Researcher: This nanobody covers a patch of Escherichia coli thioredoxin 2 where a strand runs into a loop, flanked by helices.

The target is: MNTVCTHCQAINRIPDDRIEDAAKCGRCGHDLFDGEVINATGETLDKLLKDDLPVVIDFWAPWCGPCRNFAPIFEDVAQERSGKVRFVKVNTEAERELSSRFGIRSIPTIMIFKNGQVVDMLNGAVPKAPFDSWLNESL

The starting binder, numbered sequentially rather than by an antibody scheme, is: QWQLVESGGGLVQAGGSLRLSCTASGFIISRVLVGWYRQTAGNEREWVAFIFVDKSTLYADSVKGRFTISRDNAKNTVYLQMNSLKPEDTAVYYCAADDDWLEGESWGQGTPVTVSS

Modeller: Every structure and outcome here is a model's prediction, plausible but untested by experiment. Each design is compared with the template, the best binder so far.

Researcher: What does Phe52Tyr/Asp99Tyr do?

Modeller: In CDR2, Phe52 rests against target Leu122, Gly124 and Val126, while Asp99 in CDR3 has no steady partner. Predicted affinity is far lower, and the binder finds no reliable placement. An added hydroxyl may suit that nonpolar patch poorly, but either swap could be responsible.

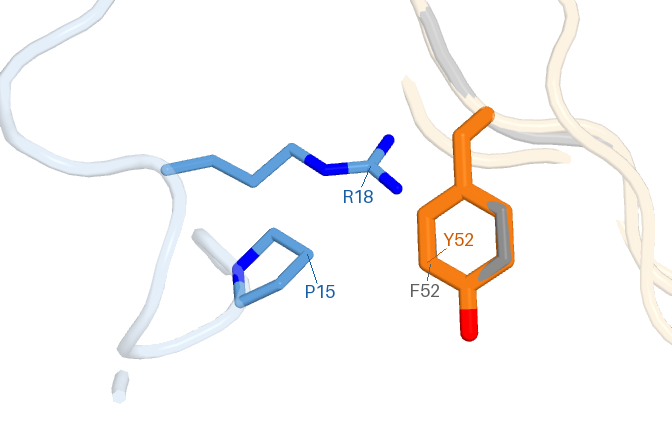
Phe52Tyr near target Pro15 and Arg18, with the old binder overlaid on the new pose, the old side chain gray, the new orange and target residues blue. Throughout, dashed lines are the polar contacts of just the one model drawn; the text goes by what most predictions agree on, which may be fewer bonds.

Researcher: And Ser56Lys?

Modeller: Ser56, in CDR2, makes no lasting contact. The modelled interface improves greatly, and this becomes the template. Lysine forms a salt bridge with target Asp120 and lies along Leu122, probably spanning a gap serine cannot. Binder Leu58 trades target Pro130 for Leu122.

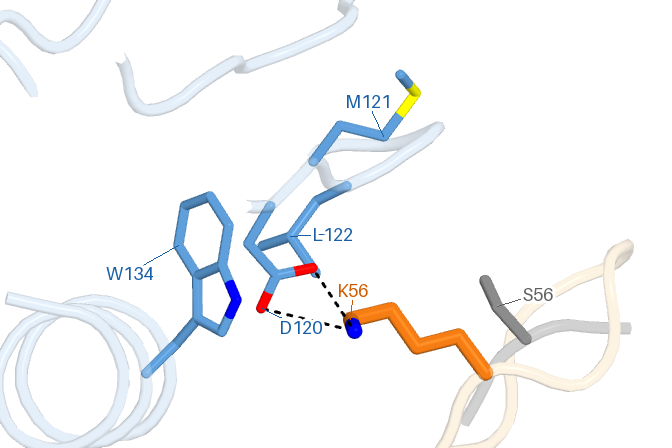
Ser56Lys with target Asp120, Met121, Leu122 and Trp134.

Researcher: What about Lys56Leu?

Modeller: That replaces the partner of target Asp120 and Leu122. The design is much less likely to bind, by the model, and has no dependable pose. Leucine presumably offers the acidic group nothing to pair with.

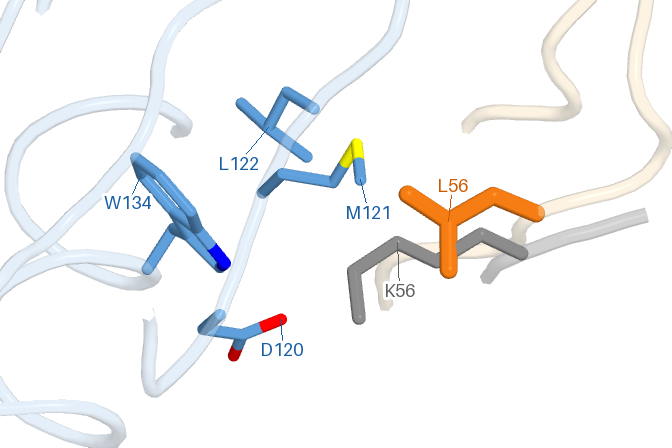
Lys56Leu with target Asp120, Met121, Leu122 and Trp134.

Researcher: How does Leu33Lys fare?

Modeller: Leu33, in CDR1, grazes target Ala125 and Val126. The swap is predicted to be very harmful. Lysine hydrogen-bonds to the Ala125 backbone, but binder Phe52 loses target Asn123 and Gly124. A long, charged side chain may disturb the fit against this loop.

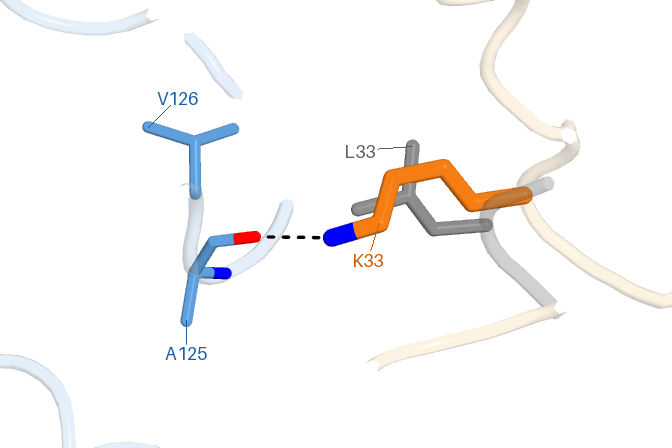
Leu33Lys with target Ala125 and Val126.

Researcher: And Lys56Tyr?

Modeller: Lys56 pairs with target Asp120 and touches Leu122. Predicted affinity is about the same, so the template keeps lysine. Tyrosine contacts both residues and hydrogen-bonds to target Asp120 and Trp134. This suggests that reach and a polar tip matter more than charge itself.

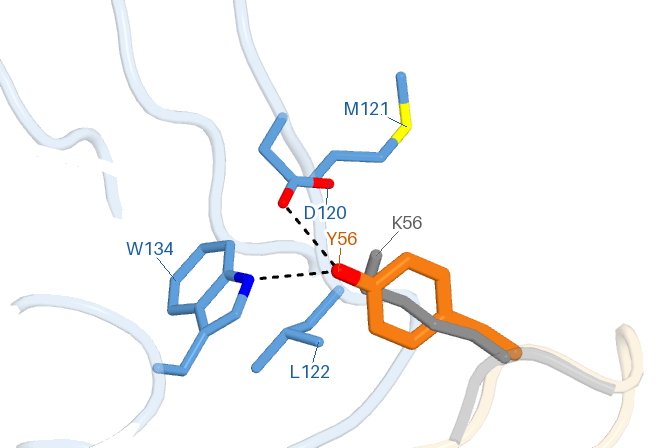
Lys56Tyr with target Asp120, Met121, Leu122 and Trp134.

Researcher: What happens with Leu58Val?

Modeller: Leu58, in CDR2, sits against target Leu122 and Trp134. The modelled interface deteriorates sharply, leaving no trustworthy pose. Valine is also hydrophobic, but is probably too short to fill that space.

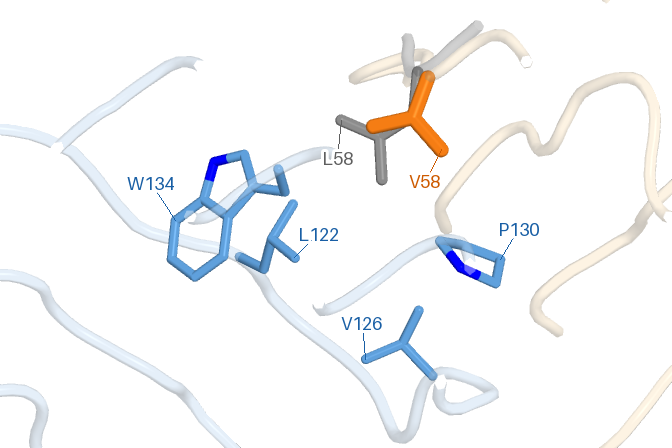
Leu58Val with target Leu122, Val126, Pro130 and Trp134.

Researcher: And Leu102Asn, in CDR3?

Modeller: Leu102 touches target Asn69. The swap is predicted to be harmless, and the template stays. Asparagine keeps that contact, so a large hydrophobic side chain seems unnecessary here.

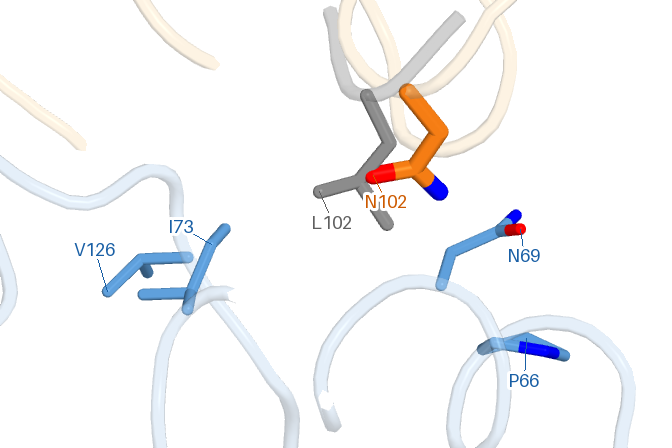
Leu102Asn with target Pro66, Asn69, Ile73 and Val126.

Researcher: What about its neighbour, with Trp101Arg?

Modeller: Trp101 covers target Ala125, Val126 and Pro127. By the model, this design is about as likely to bind, and tryptophan stays. Arginine finds no steady partner, but binder Asp100 reaches target Pro66, which may compensate.

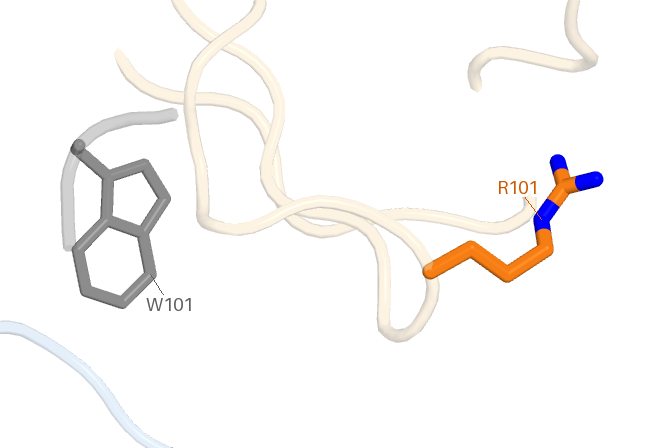
Trp101Arg, with the old binder overlaid on the new pose and no target residue near enough to draw.

Researcher: What does Leu33Val/Leu102Ala do?

Modeller: Leu33 brushes target Ala125 and Val126, and Leu102 meets target Asn69. Predicted affinity is higher, and both swaps enter the template. Val33 contacts target Gly124, while Ala102 retains Asn69. Binder Asp99 now hydrogen-bonds to Asn69, and binder Trp101 gains target Ile73 and a hydrogen bond to the Ala125 backbone, although binder Asp54 loses its bond to target Asn123. Smaller side chains may let CDR3 settle closer, but neither swap can be credited alone.

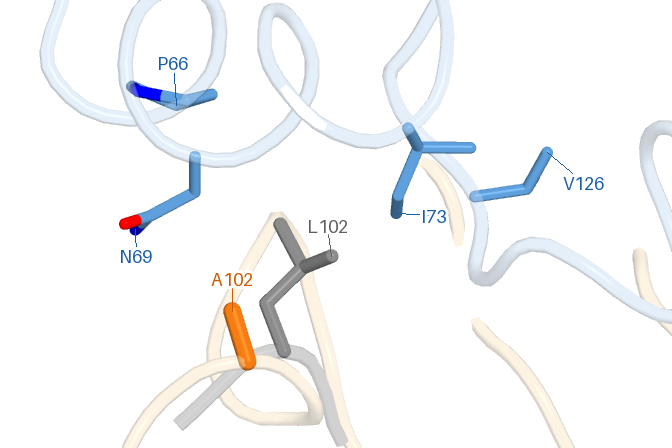
Leu102Ala with target Pro66, Asn69, Ile73 and Val126.

Researcher: And Trp101Asp?

Modeller: Trp101 now spans target Ile73 and Ala125 through Pro127. The modelled interface deteriorates. Aspartate makes no lasting contact, and binder Asp99 loses target Pro66 and its bond to Asn69. A small, charged group probably cannot replace a broad ring on this nonpolar surface.

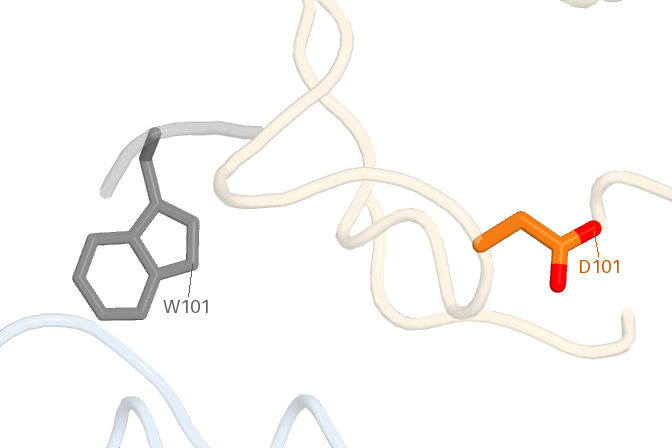
Trp101Asp, with the old binder overlaid on the new pose and no target residue near enough to draw.

Researcher: How about Phe50Val?

Modeller: Phe50, in CDR2, lies against target Val126, Pro127 and Pro130. Predicted affinity is probably lower, though this is uncertain. Valine only skims Val126 and Pro130, and seems to lack the flat face that suits proline rings.

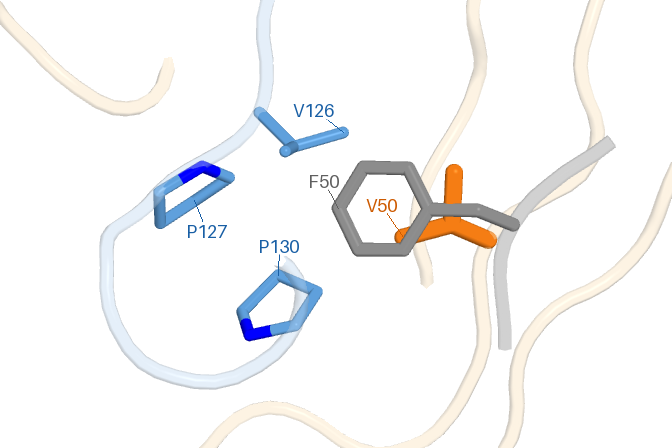
Phe50Val with target Val126, Pro127 and Pro130.

Researcher: And Val53Thr?

Modeller: Val53, in CDR2, lightly touches target Asn123. The swap is predicted to be helpful and joins the template. Threonine's contact is just as faint, but binder Asp54 regains its hydrogen bond to Asn123. The benefit may be indirect, with a similarly sized polar residue helping to position the loop.

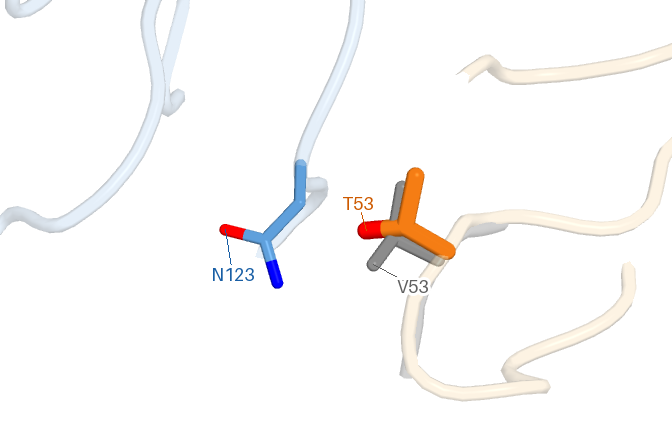
Val53Thr with target Asn123.

Researcher: What does Trp101Arg do on this template?

Modeller: Here Trp101 contacts target Ile73 as well as Ala125 through Pro127. The design is less likely to bind, by the model. Arginine again has no steady partner, while binder Tyr37 loses target Pro127 and binder Asp99 loses target Pro66. The swap was neutral earlier, so tryptophan may matter more once it reaches Ile73.

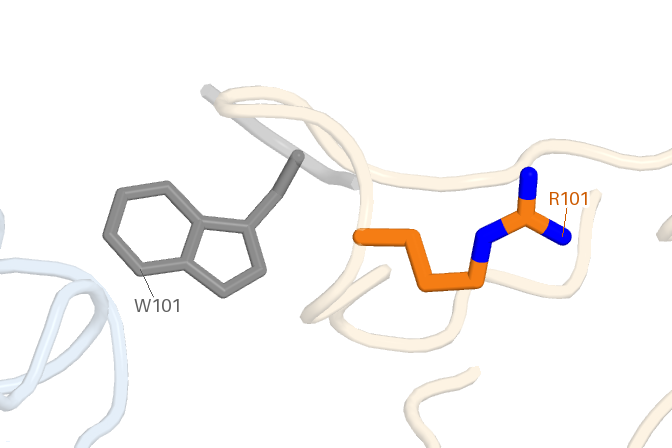
Trp101Arg, with the old binder overlaid on the new pose and no target residue near enough to draw.

Researcher: And Trp101Ile?

Modeller: The same contacts, target Ile73 and the loop, are involved. Predicted affinity is lower. Isoleucine keeps only Pro127, and binder Asp99 loses its bond to target Asn69. Hydrophobicity without breadth appears insufficient on this template.

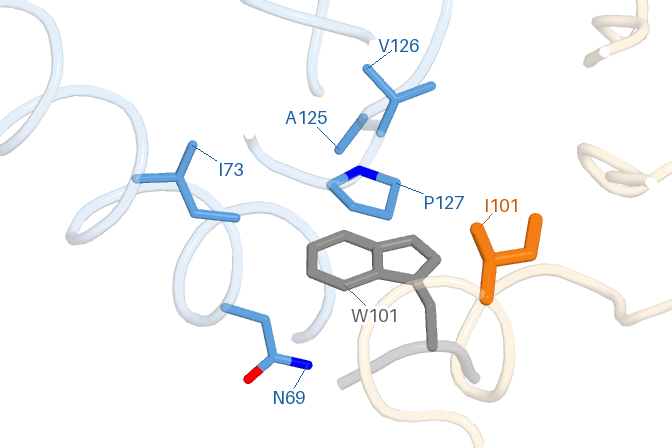
Trp101Ile with target Asn69, Ile73, Ala125, Val126 and Pro127.

Researcher: What about Asp98Phe?

Modeller: Asp98, in CDR3, just reaches target Pro66 and Ala125. This swap is predicted to be strongly harmful. Phenylalanine contacts target Pro127, but binder Tyr37, Phe50 and Phe52 lose target Pro127, Val126 and Asn123, respectively. The new ring may dislodge the existing aromatic cluster.

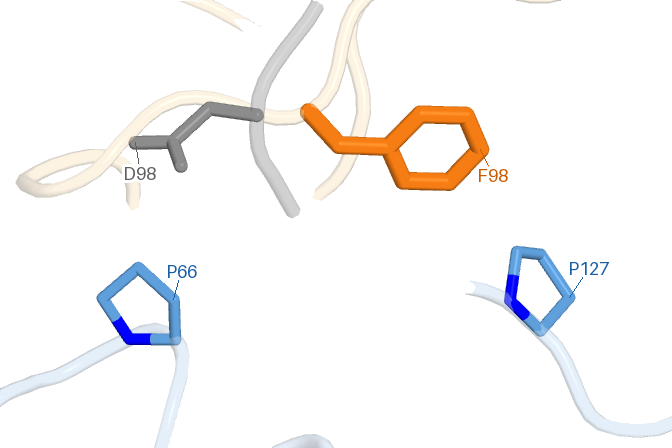
Asp98Phe with target Pro66 and Pro127.

Researcher: And Thr53Phe?

Modeller: Thr53 makes glancing contact with target Asn123. With phenylalanine, the modelled interface deteriorates. The ring reaches target Ser106, while binder Tyr37 loses target Pro127, perhaps because the added bulk shifts the binder.

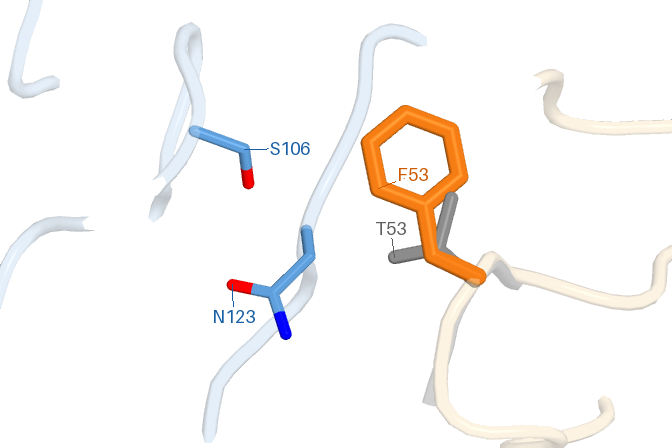
Thr53Phe with target Ser106 and Asn123.

Researcher: Which design ranks best overall?

Modeller: The one carrying Leu33Val/Val53Thr/Ser56Lys/Leu102Ala. Its predicted affinity is far higher than the starting binder's, and its interface is modelled with confidence.

Its sequence is: QWQLVESGGGLVQAGGSLRLSCTASGFIISRVVVGWYRQTAGNEREWVAFIFTDKKTLYADSVKGRFTISRDNAKNTVYLQMNSLKPEDTAVYYCAADDDWAEGESWGQGTPVTVSS

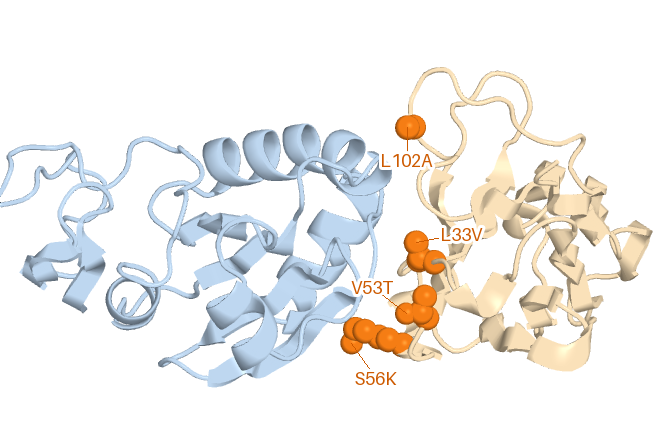
The final complex, with the target pale blue, the binder pale orange and side chains that differ from the start as orange spheres.

Researcher: So what does this target want from a binder?

Modeller: The predictions favor broad aromatic side chains over the largely nonpolar surface from target Leu122 to Pro130. Binder Phe50, Phe52 and Trp101 provide them, supported by framework Tyr37 and Trp47. The predictions also favor a long side chain with a hydrogen-bonding tip at binder position 56, lysine or tyrosine, facing target Asp120, and leucine at binder position 58 against target Leu122 and Trp134.

Around that core, the model prefers compact binder residues: threonine at 53, and valine at 33 together with alanine at 102. It argues against lysine at 33, leucine at 56, shortening 58 or probably 50, bulky rings at 53 or 98, and replacing Trp101 once it reaches target Ile73.